Target, ribonuclease VapC from Acidobacteriota: MMPGFVIDASATLPWQFEDEATPWTEALLDRVQGGEEVRVPAHWPLEVANTLLMARRRGRVTADQVSEFIDDLAALPIRIEPPSNPAEWPTILTLAEKHRLTAYDAAYLALVQRTGLPLATLDGDLRKAAQAESAPLVEEA

Starting binder, an 86-residue minibinder: SEEERIERQIEEAHERLRALMRQQKPVRREIVDLDAQIDASSSEVDRAELEAQLAAAKAVNRELRAQSKATLQRLWDLRAQLKAVQ

Computed backbone of the complex, before any changes:
Amino acid sequence: MMPGFVIDASATLPWQFEDEATPWTEALLDRVQGGEEVRVPAHWPLEVANTLLMARRRGRVTADQVSEFIDDLAALPIRIEPPSNPAEWPTILTLAEKHRLTAYDAAYLALVQRTGLPLATLDGDLRKAAQAESAPLVEEA
Amino acid sequence: SEEERIERQIEEAHERLRALMRQQKPVRREIVDLDAQIDASSSEVDRAELEAQLAAAKAVNRELRAQSKATLQRLWDLRAQLKAVQ
């Protein structure tokens, strides 16, 4: 029904952390709950998990709240892409080198380019790289 | 029309989900705060009182989460109904 988007951890985690939530991040959740397909690279689950782990260690969330959030994400229509095929690595590495990104961040940009779906991110470096590549972005309100 | 009725019900379900999320925010914050106070407590009497408050907050959280899950399931059922009539 809806065209969908690619999301990174920076735009996902405000769904858990109320002090990071904005009308824009809440609208993203509404769109996913409304049936828009959300696509993420294979490493996204560990990026989310690692941030939740660090937050728990700092006392921002409880262990139960981490488990609850993971369950909530699992109930959403989030399509986790298979691990990158080695044929994709030159593109990922080229983007990473050109824009001074990690390979992990460059994989998001490569996914956007491959799918044509807009990228939802709060990461300024990733947004800047997407703009330089003329890759579509989910614009902030 | 039947399509318009279903679309209205979908919008209502989204509003309910947002309302439930707004209700959960203060409860989730309270749970974090109580956990921290329990960890810092050196009094068994104070700890017992804090643990009772924590249990009550967790019960509210469980109820709100149950309502959210039911509403999300309803939303998905409505979307399937909408697809069937389009």

The binder lays two helices across a mostly helical, polar face of the target. One part of the site centers on the target's Gln33, with Leu29, Asp30 and Gly34 nearby. Another includes Glu18 and Glu26, and a third runs from Arg60 to Asp72. All structures and binding effects here are computed, not measured. Each variant is compared with the parent sequence, meaning the best design up to that point. Mutations are always in the binder, and the contact partners named for them belong to the target.

The first variant has leucine in place of Met21, serine in place of Asp35 and phenylalanine in place of Leu75. The old residues rest against Leu29, Thr62 and Gln33, respectively. In the prediction, the combination appears to impair binding. Leu21 only grazes Gln33 and Ser35 only grazes Thr62, while Phe75 lies against Gln33 and Gly34. The binder's Leu72 loses Gln33 and its Arg79 stops packing against Gly34, so the ring may be crowding its neighbors.

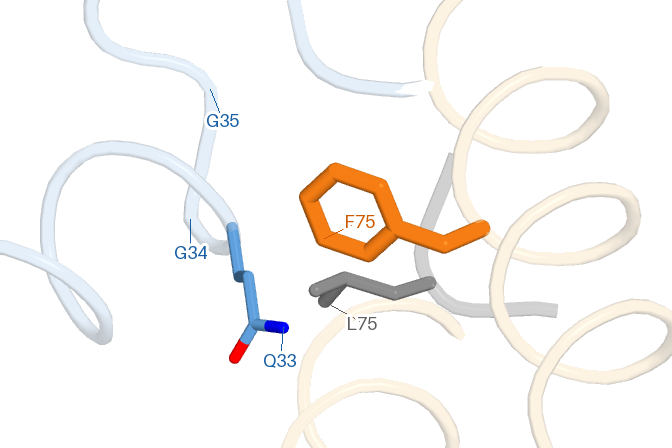
Phenylalanine in place of Leu75 near the target's Gln33, Gly34 and Gly35, with the old side chain gray, the new one orange and the target blue. These views use one predicted model apiece and draw its polar contacts as dashes; the description keeps to bonds found in a majority of the models.

Next comes glutamine in place of Arg79, which hydrogen-bonds to the backbone of Gly34 and lies against Gly34 and Gly35. If this mutation is applied, binding is expected to stay about flat, so it is not kept. Gln79 makes the same hydrogen bond and still touches Gly34. A neutral donor apparently serves this backbone as well as a charged one.

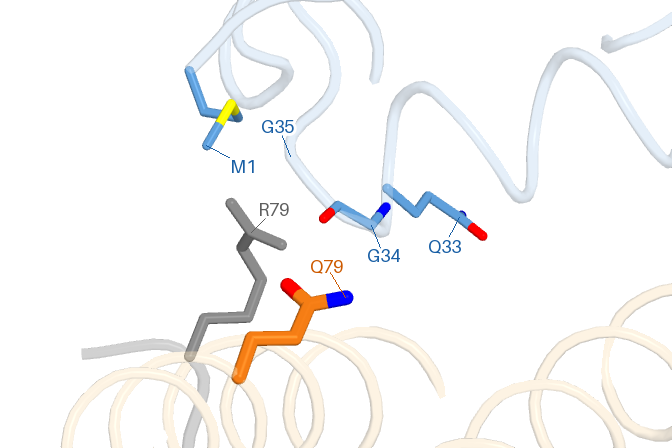
Glutamine in place of Arg79, with the target's Gln33, Gly34 and Gly35.

Another variant puts threonine in place of Val32, histidine in place of Asn61 and asparagine in place of Arg65. Val32 sits against Arg60 and Val61, Asn61 hydrogen-bonds to Glu68, and Arg65 lies along Glu68 and forms a salt bridge with Asp72. Relative to the parent sequence, the set seems to strongly disfavor the modelled complex. No reliable placement of the binder emerges. Removing a positive charge from an acidic patch is a plausible cause, but any of the three could contribute.

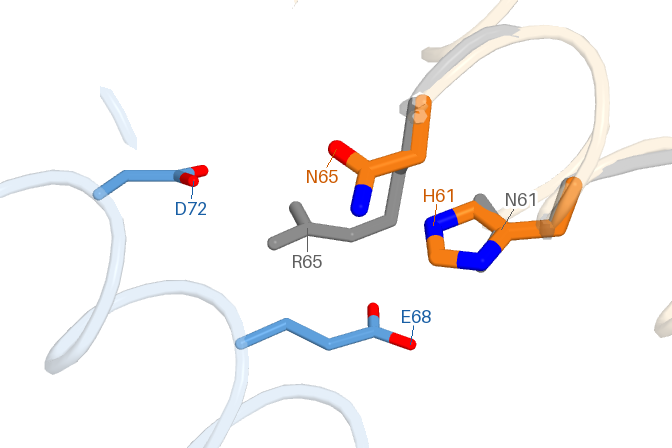
Asparagine in place of Arg65 and histidine in place of Asn61, laid onto the parent's pose beside the target's Glu68 and Asp72.

Now take asparagine in place of Arg29, with methionine in place of both Leu72 and Leu82. Arg29 forms a salt bridge with Glu18, Leu72 leans on Gln33, and Leu82 has no steady partner. Predicted binding after these mutations is tentatively reduced. Met72 still meets Gln33 and Met82 stays out of contact, while the short, neutral Asn29 hardly reaches Glu18. The lost charge pair is the likeliest explanation.

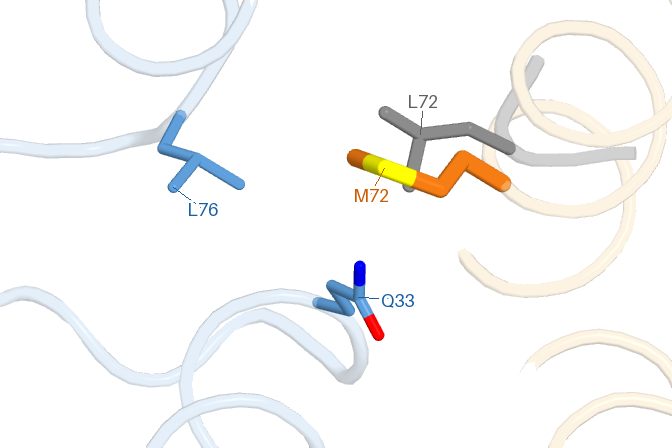
Methionine in place of Leu72, with the target's Gln33 and Leu76.

The next mutation is histidine in place of Leu17, another residue nestled against Gln33. As a result, predicted affinity decreases. His17 hydrogen-bonds to Gln33, and the binder's Arg28 gains a salt bridge with Glu68, but its Met21, Arg29 and Leu75 lose their contacts with Leu29, Glu18 and Gln33. Glutamine has a nonpolar stem as well as a polar tip, and covering it seems worth more here than an added hydrogen bond.

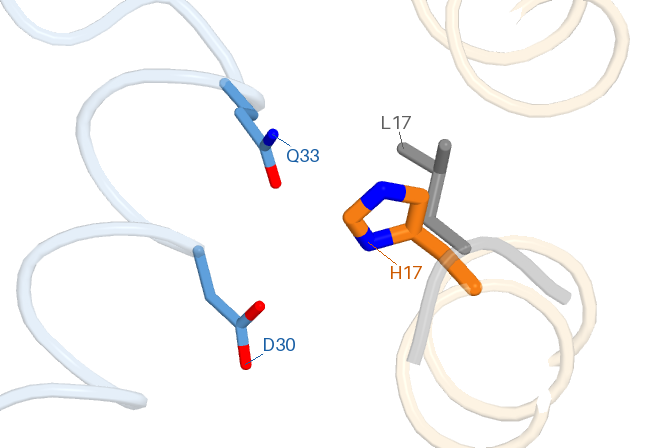
Histidine in place of Leu17, with the target's Asp30 and Gln33.

Then come leucine in place of Arg28, methionine in place of Arg65 and tryptophan in place of Arg79. Arg28 hydrogen-bonds through its backbone to Gln65, Arg65 engages Glu68 and Asp72, and Arg79 bonds to Gly34. Computationally, the trio appears to impair binding severely, and the binder finds no dependable docking position. Stripping three positive charges from a binder facing so many carboxylates is probably costly, though the individual effects cannot be separated.

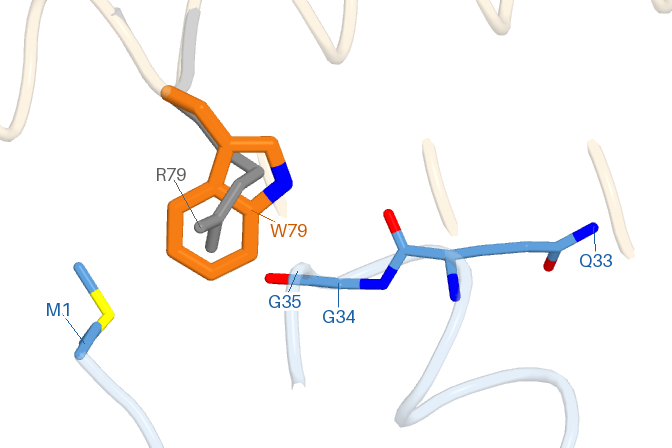
Tryptophan in place of Arg79, laid onto the parent's pose near the target's Gln33, Gly34 and Gly35.

Leucine in place of Met21 and serine in place of Asp35 return, this time with valine in place of Leu75. The old partners are again Leu29, Thr62 and Gln33. With these applied, binding is predicted to go up, and this becomes the parent sequence. All three new residues make only light contact: Leu21 with Leu29 and Gln33, Ser35 with Thr62, and Val75 with Gln33 and Gly34. The contacts do not explain the gain, although shedding a negative charge may help near an acidic surface. Only position 75 differs from the first variant, so in this background valine is favored over phenylalanine, perhaps because it crowds less.

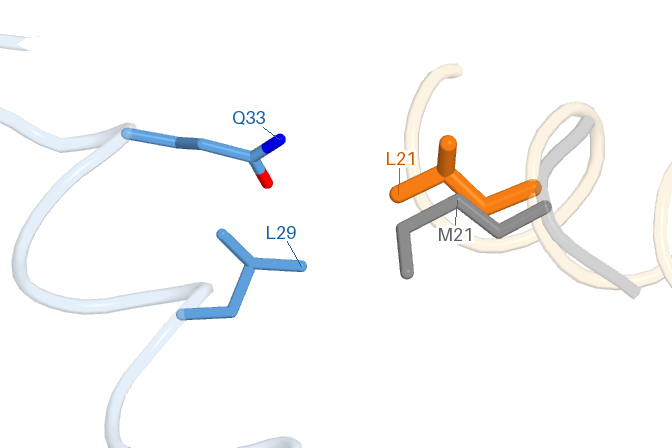
Leucine in place of Met21, with the target's Leu29 and Gln33.

On that parent, consider tyrosine in place of Leu72, which rests on Gln33. The mutation seems to disfavor complex formation in the model. Tyr72 keeps Gln33, reaches Ala75 and Leu76, and hydrogen-bonds to the backbone of Ala75. Nothing in those contacts accounts for the drop, a reminder that touching more of the target need not improve a design.

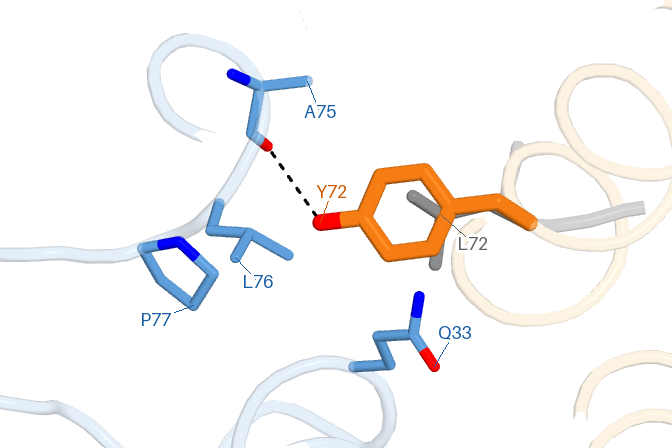
Tyrosine in place of Leu72, with the target's Gln33, Ala75, Leu76 and Pro77.

The following variant has tyrosine in place of Arg28, phenylalanine in place of Val32 and isoleucine in place of Leu72. In this parent, Arg28 hydrogen-bonds to Gln16 and Gln65, Val32 contacts Arg60, and Leu72 contacts Gln33. Computed binding after the change is, tentatively, much reduced, with no trustworthy arrangement of the two chains. Two rings a helical turn apart may be too bulky, and the arginine side chain is gone too.

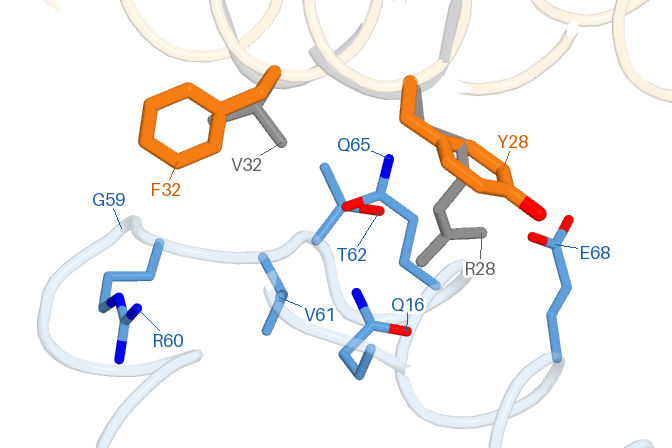
Tyrosine in place of Arg28 and phenylalanine in place of Val32, laid onto the parent's pose near the target's Gln16, Arg60, Val61 and Gln65.

Next is phenylalanine in place of Arg29, which at this stage only brushes Glu18. Predicted affinity decreases as a result. Phe29 lies against Glu18, the binder's Arg28 picks up a salt bridge to that glutamate, and its Lys58 loses the one to Asp64. Together with the asparagine variant, this suggests that position 29 benefits from a positive charge near Glu18, even when direct contact is light.

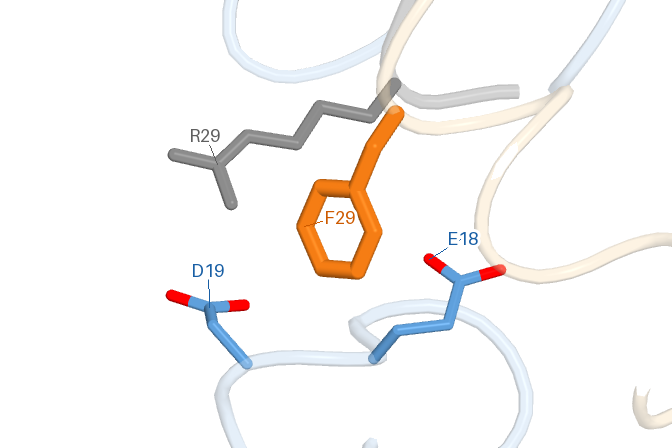
Phenylalanine in place of Arg29, with the target's Glu18 and Asp19.

One turn away is tyrosine in place of Lys25, a residue that lies along Glu18 and forms a salt bridge with Glu26. This appears to improve predicted binding, and the variant becomes the parent sequence. Tyr25 settles against Phe17, Glu18 and Ala21 and hydrogen-bonds to the backbone of Pro14. The binder's Arg22 takes over the bridge to Glu26 and its Arg28 gains a bond to the backbone of Trp15, though Lys58 again lets go of Asp64. The ring probably fills a partly nonpolar hollow while its hydroxyl anchors it.

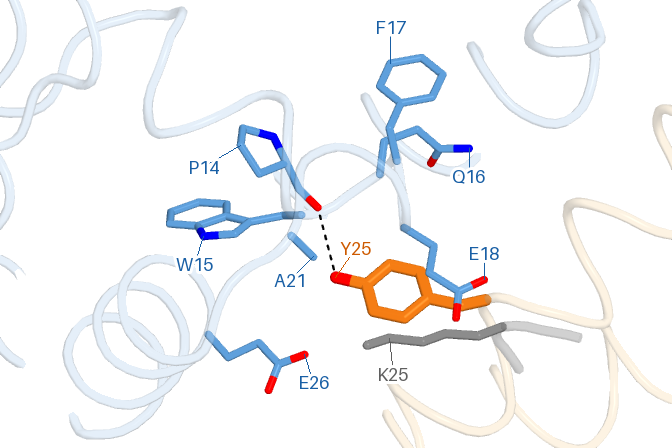
Tyrosine in place of Lys25, with the target's Pro14, Phe17, Glu18, Ala21 and Glu26.

Another set is isoleucine in place of Leu17, glutamate in place of Arg28 and leucine in place of Lys69. Leu17 covers Gln33, Arg28 bonds to the backbones of Trp15 and Gln16 as well as to Gln65, and Lys69 just reaches Asp72. If these are applied, binding is expected to fall sharply. The binder docks differently, with Ile17 skimming Asp71 and Ala75, Leu69 skimming Gln33 and Ala75 through Pro77, and Glu28 lacking a steady partner. The charge reversal is a natural suspect, since glutamate cannot donate arginine's hydrogen bonds and may be repelled by nearby acids.

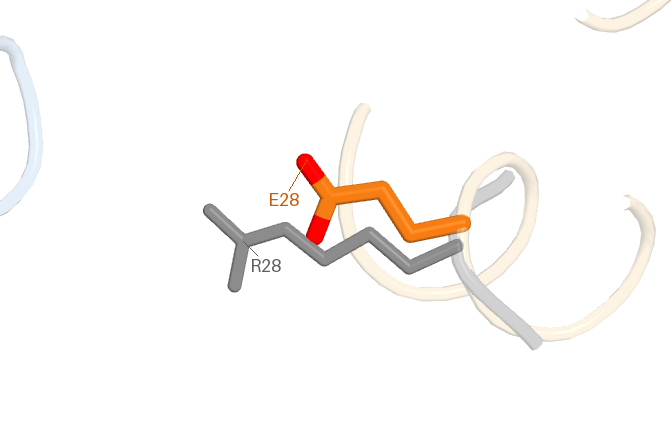
Glutamate in place of Arg28, with the parent laid onto the variant's pose and no target residue close enough to draw.

Then there is tryptophan in place of Arg18, glutamate in place of Leu72 and glutamine in place of Arg79. Arg18 lightly touches Asp30, Leu72 sits on Gln33, and Arg79 bonds to Gly34. Compared with the parent sequence, these seem to strongly disfavor the predicted complex, and no convincing binding mode is found. Gln79 was tolerated alone in the starting design, which points toward the bulky ring at 18, the acid in a nonpolar packing position at 72, or both.

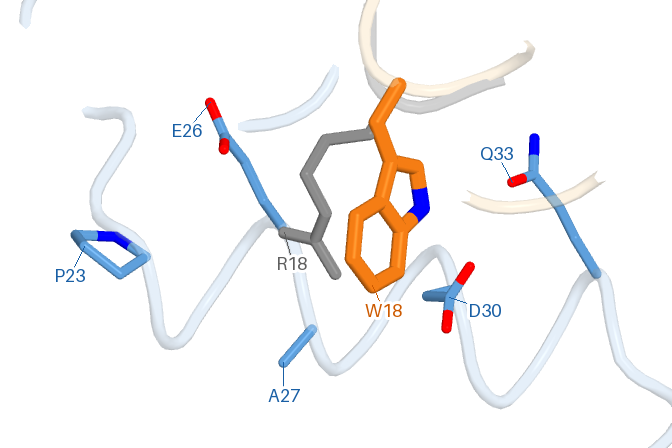
Tryptophan in place of Arg18, laid onto the parent's pose near the target's Glu26, Asp30 and Gln33.

The next variant carries phenylalanine in place of Leu17, lysine in place of Asn61 and alanine in place of Lys69. The old residues pack against Gln33, hydrogen-bond to Glu68 and graze Asp72, respectively. Modelled binding afterward looks greatly reduced. Phe17 retains Gln33 and Lys61 forms a salt bridge with Glu68, while Ala69 has no steady contact. However, the binder's Tyr25 loses both Pro14 and Phe17, and its His14 loses Gln33. The larger side chains may shift the binder enough to unseat the tyrosine.

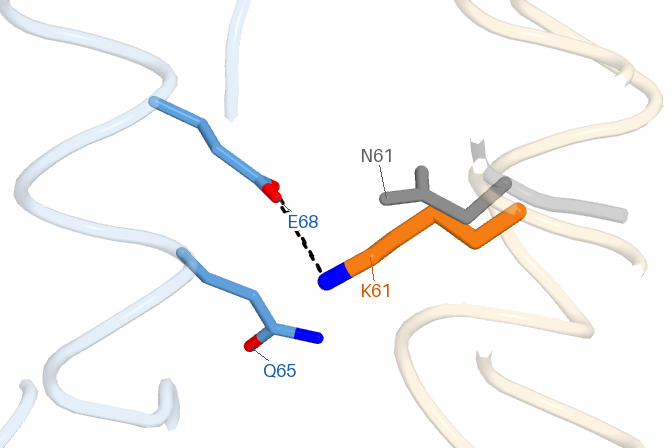
Lysine in place of Asn61, with the target's Gln65 and Glu68.

Now try alanine in place of Pro26, asparagine in place of Ser68 and leucine in place of Val75. Pro26 and Val75 make only glancing contact with Glu18 and Gln33, respectively, and Ser68 has no steady partner. As a result of these mutations, predicted affinity increases, and they pass into the parent sequence. The restored Leu75 packs against Gln33, the binder's Leu21 settles on Leu29, and its Trp76 bonds to the backbone of Gln33. Neither Ala26 nor Asn68 makes steady contact. Leucine may fit best between valine and phenylalanine in size, and removing a proline may steady the first helix, but neither effect is isolated.

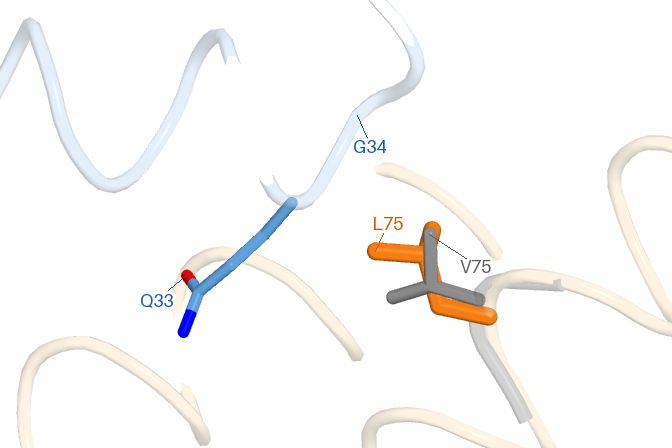
Leucine in place of Val75, with the target's Gln33 and Gly34.

Next comes tryptophan in place of Tyr25, which now bonds to the backbone of Pro14 and contacts Gln16, Phe17, Glu18 and Ala21. This appears to have little effect on predicted binding, so tyrosine stays. Trp25 bonds to the backbones of Trp15 and Gln16 instead and lies against Phe17, Glu18, Ala21 and Glu26. Either ring with a hydrogen-bond donor seems to suit this hollow.

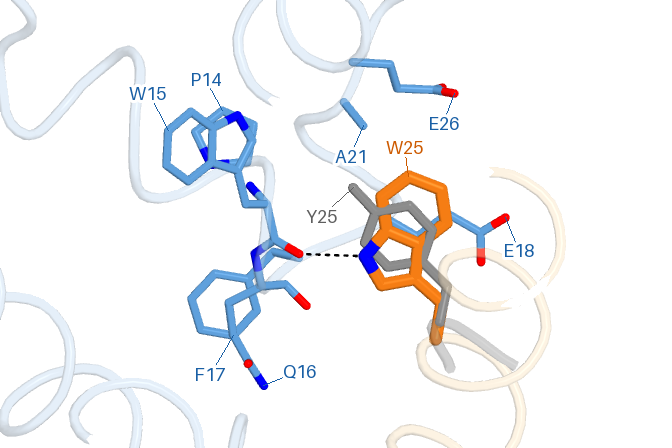
Tryptophan in place of Tyr25, with the target's Pro14 through Glu18, Ala21 and Glu26.

A further variant has isoleucine in place of Leu21, arginine in place of Tyr25 and histidine in place of Arg65. Leu21 contacts Glu26 and Leu29, Tyr25 occupies its hollow by Pro14 and Phe17, and Arg65 engages Glu68 and Asp72. With these applied, binding is predicted to go down. Ile21 keeps only Leu29. Arg25 covers the tyrosine's packing partners and bridges to Glu26, but misses the bond to Pro14. His65 hydrogen-bonds to both acids without forming a salt bridge. Losing the ring or the charge at 65 could each explain the decline.

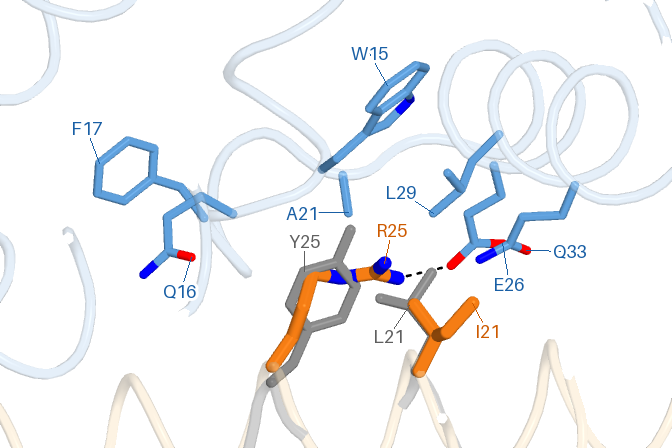
Arginine in place of Tyr25 and isoleucine in place of Leu21, with the target's Gln16, Phe17, Ala21, Glu26 and Leu29.

The best design overall differs from the start by Leu21, Tyr25, Ala26, Ser35 and Asn68, with position 75 back at leucine. It is predicted to bind far better than the starting binder, and its interface is modelled with confidence.

Final binder: SEEERIERQIEEAHERLRALLRQQYAVRREIVDLSAQIDASSSEVDRAELEAQLAAAKAVNRELRAQNKATLQRLWDLRAQLKAVQ

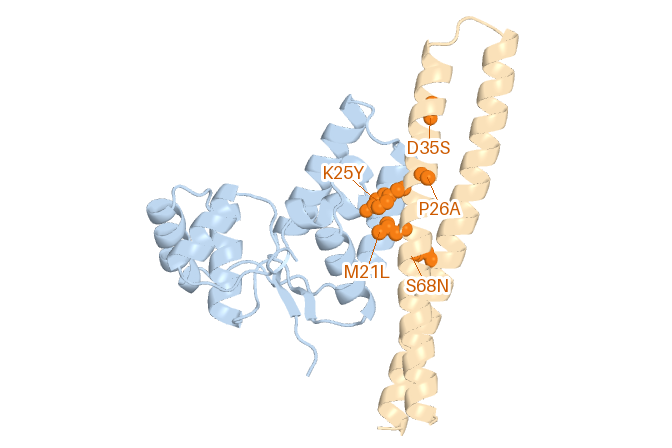
The final complex, with the target pale blue, the binder pale orange and side chains that differ from the start shown as orange spheres.

For this target, the predictions favor an aromatic hydrogen-bond donor at binder position 25, tyrosine or tryptophan, against the target's stretch from Pro14 to Ala21. They favor leucines at 17, 72 and 75 around the target's Gln33, with leucine at 21 on Leu29 and valine at 32 against Arg60 and Val61. Arginine is preferred at 28 for the Trp15 and Gln16 backbones, at 29 for Glu18, and at 65 for Glu68 and Asp72, supported by Asn61 on Glu68. The evidence for 21, 28, 32, 61 and 65 comes only from combined mutations. Position 79 seems to need a donor for the Gly34 backbone, and glutamine will do. The predictions argue against rings at 17, 72 or 75, against new acids at the interface, and against trading the arginines at 28, 29 and 65 for neutral residues, even where the replacement adds contacts.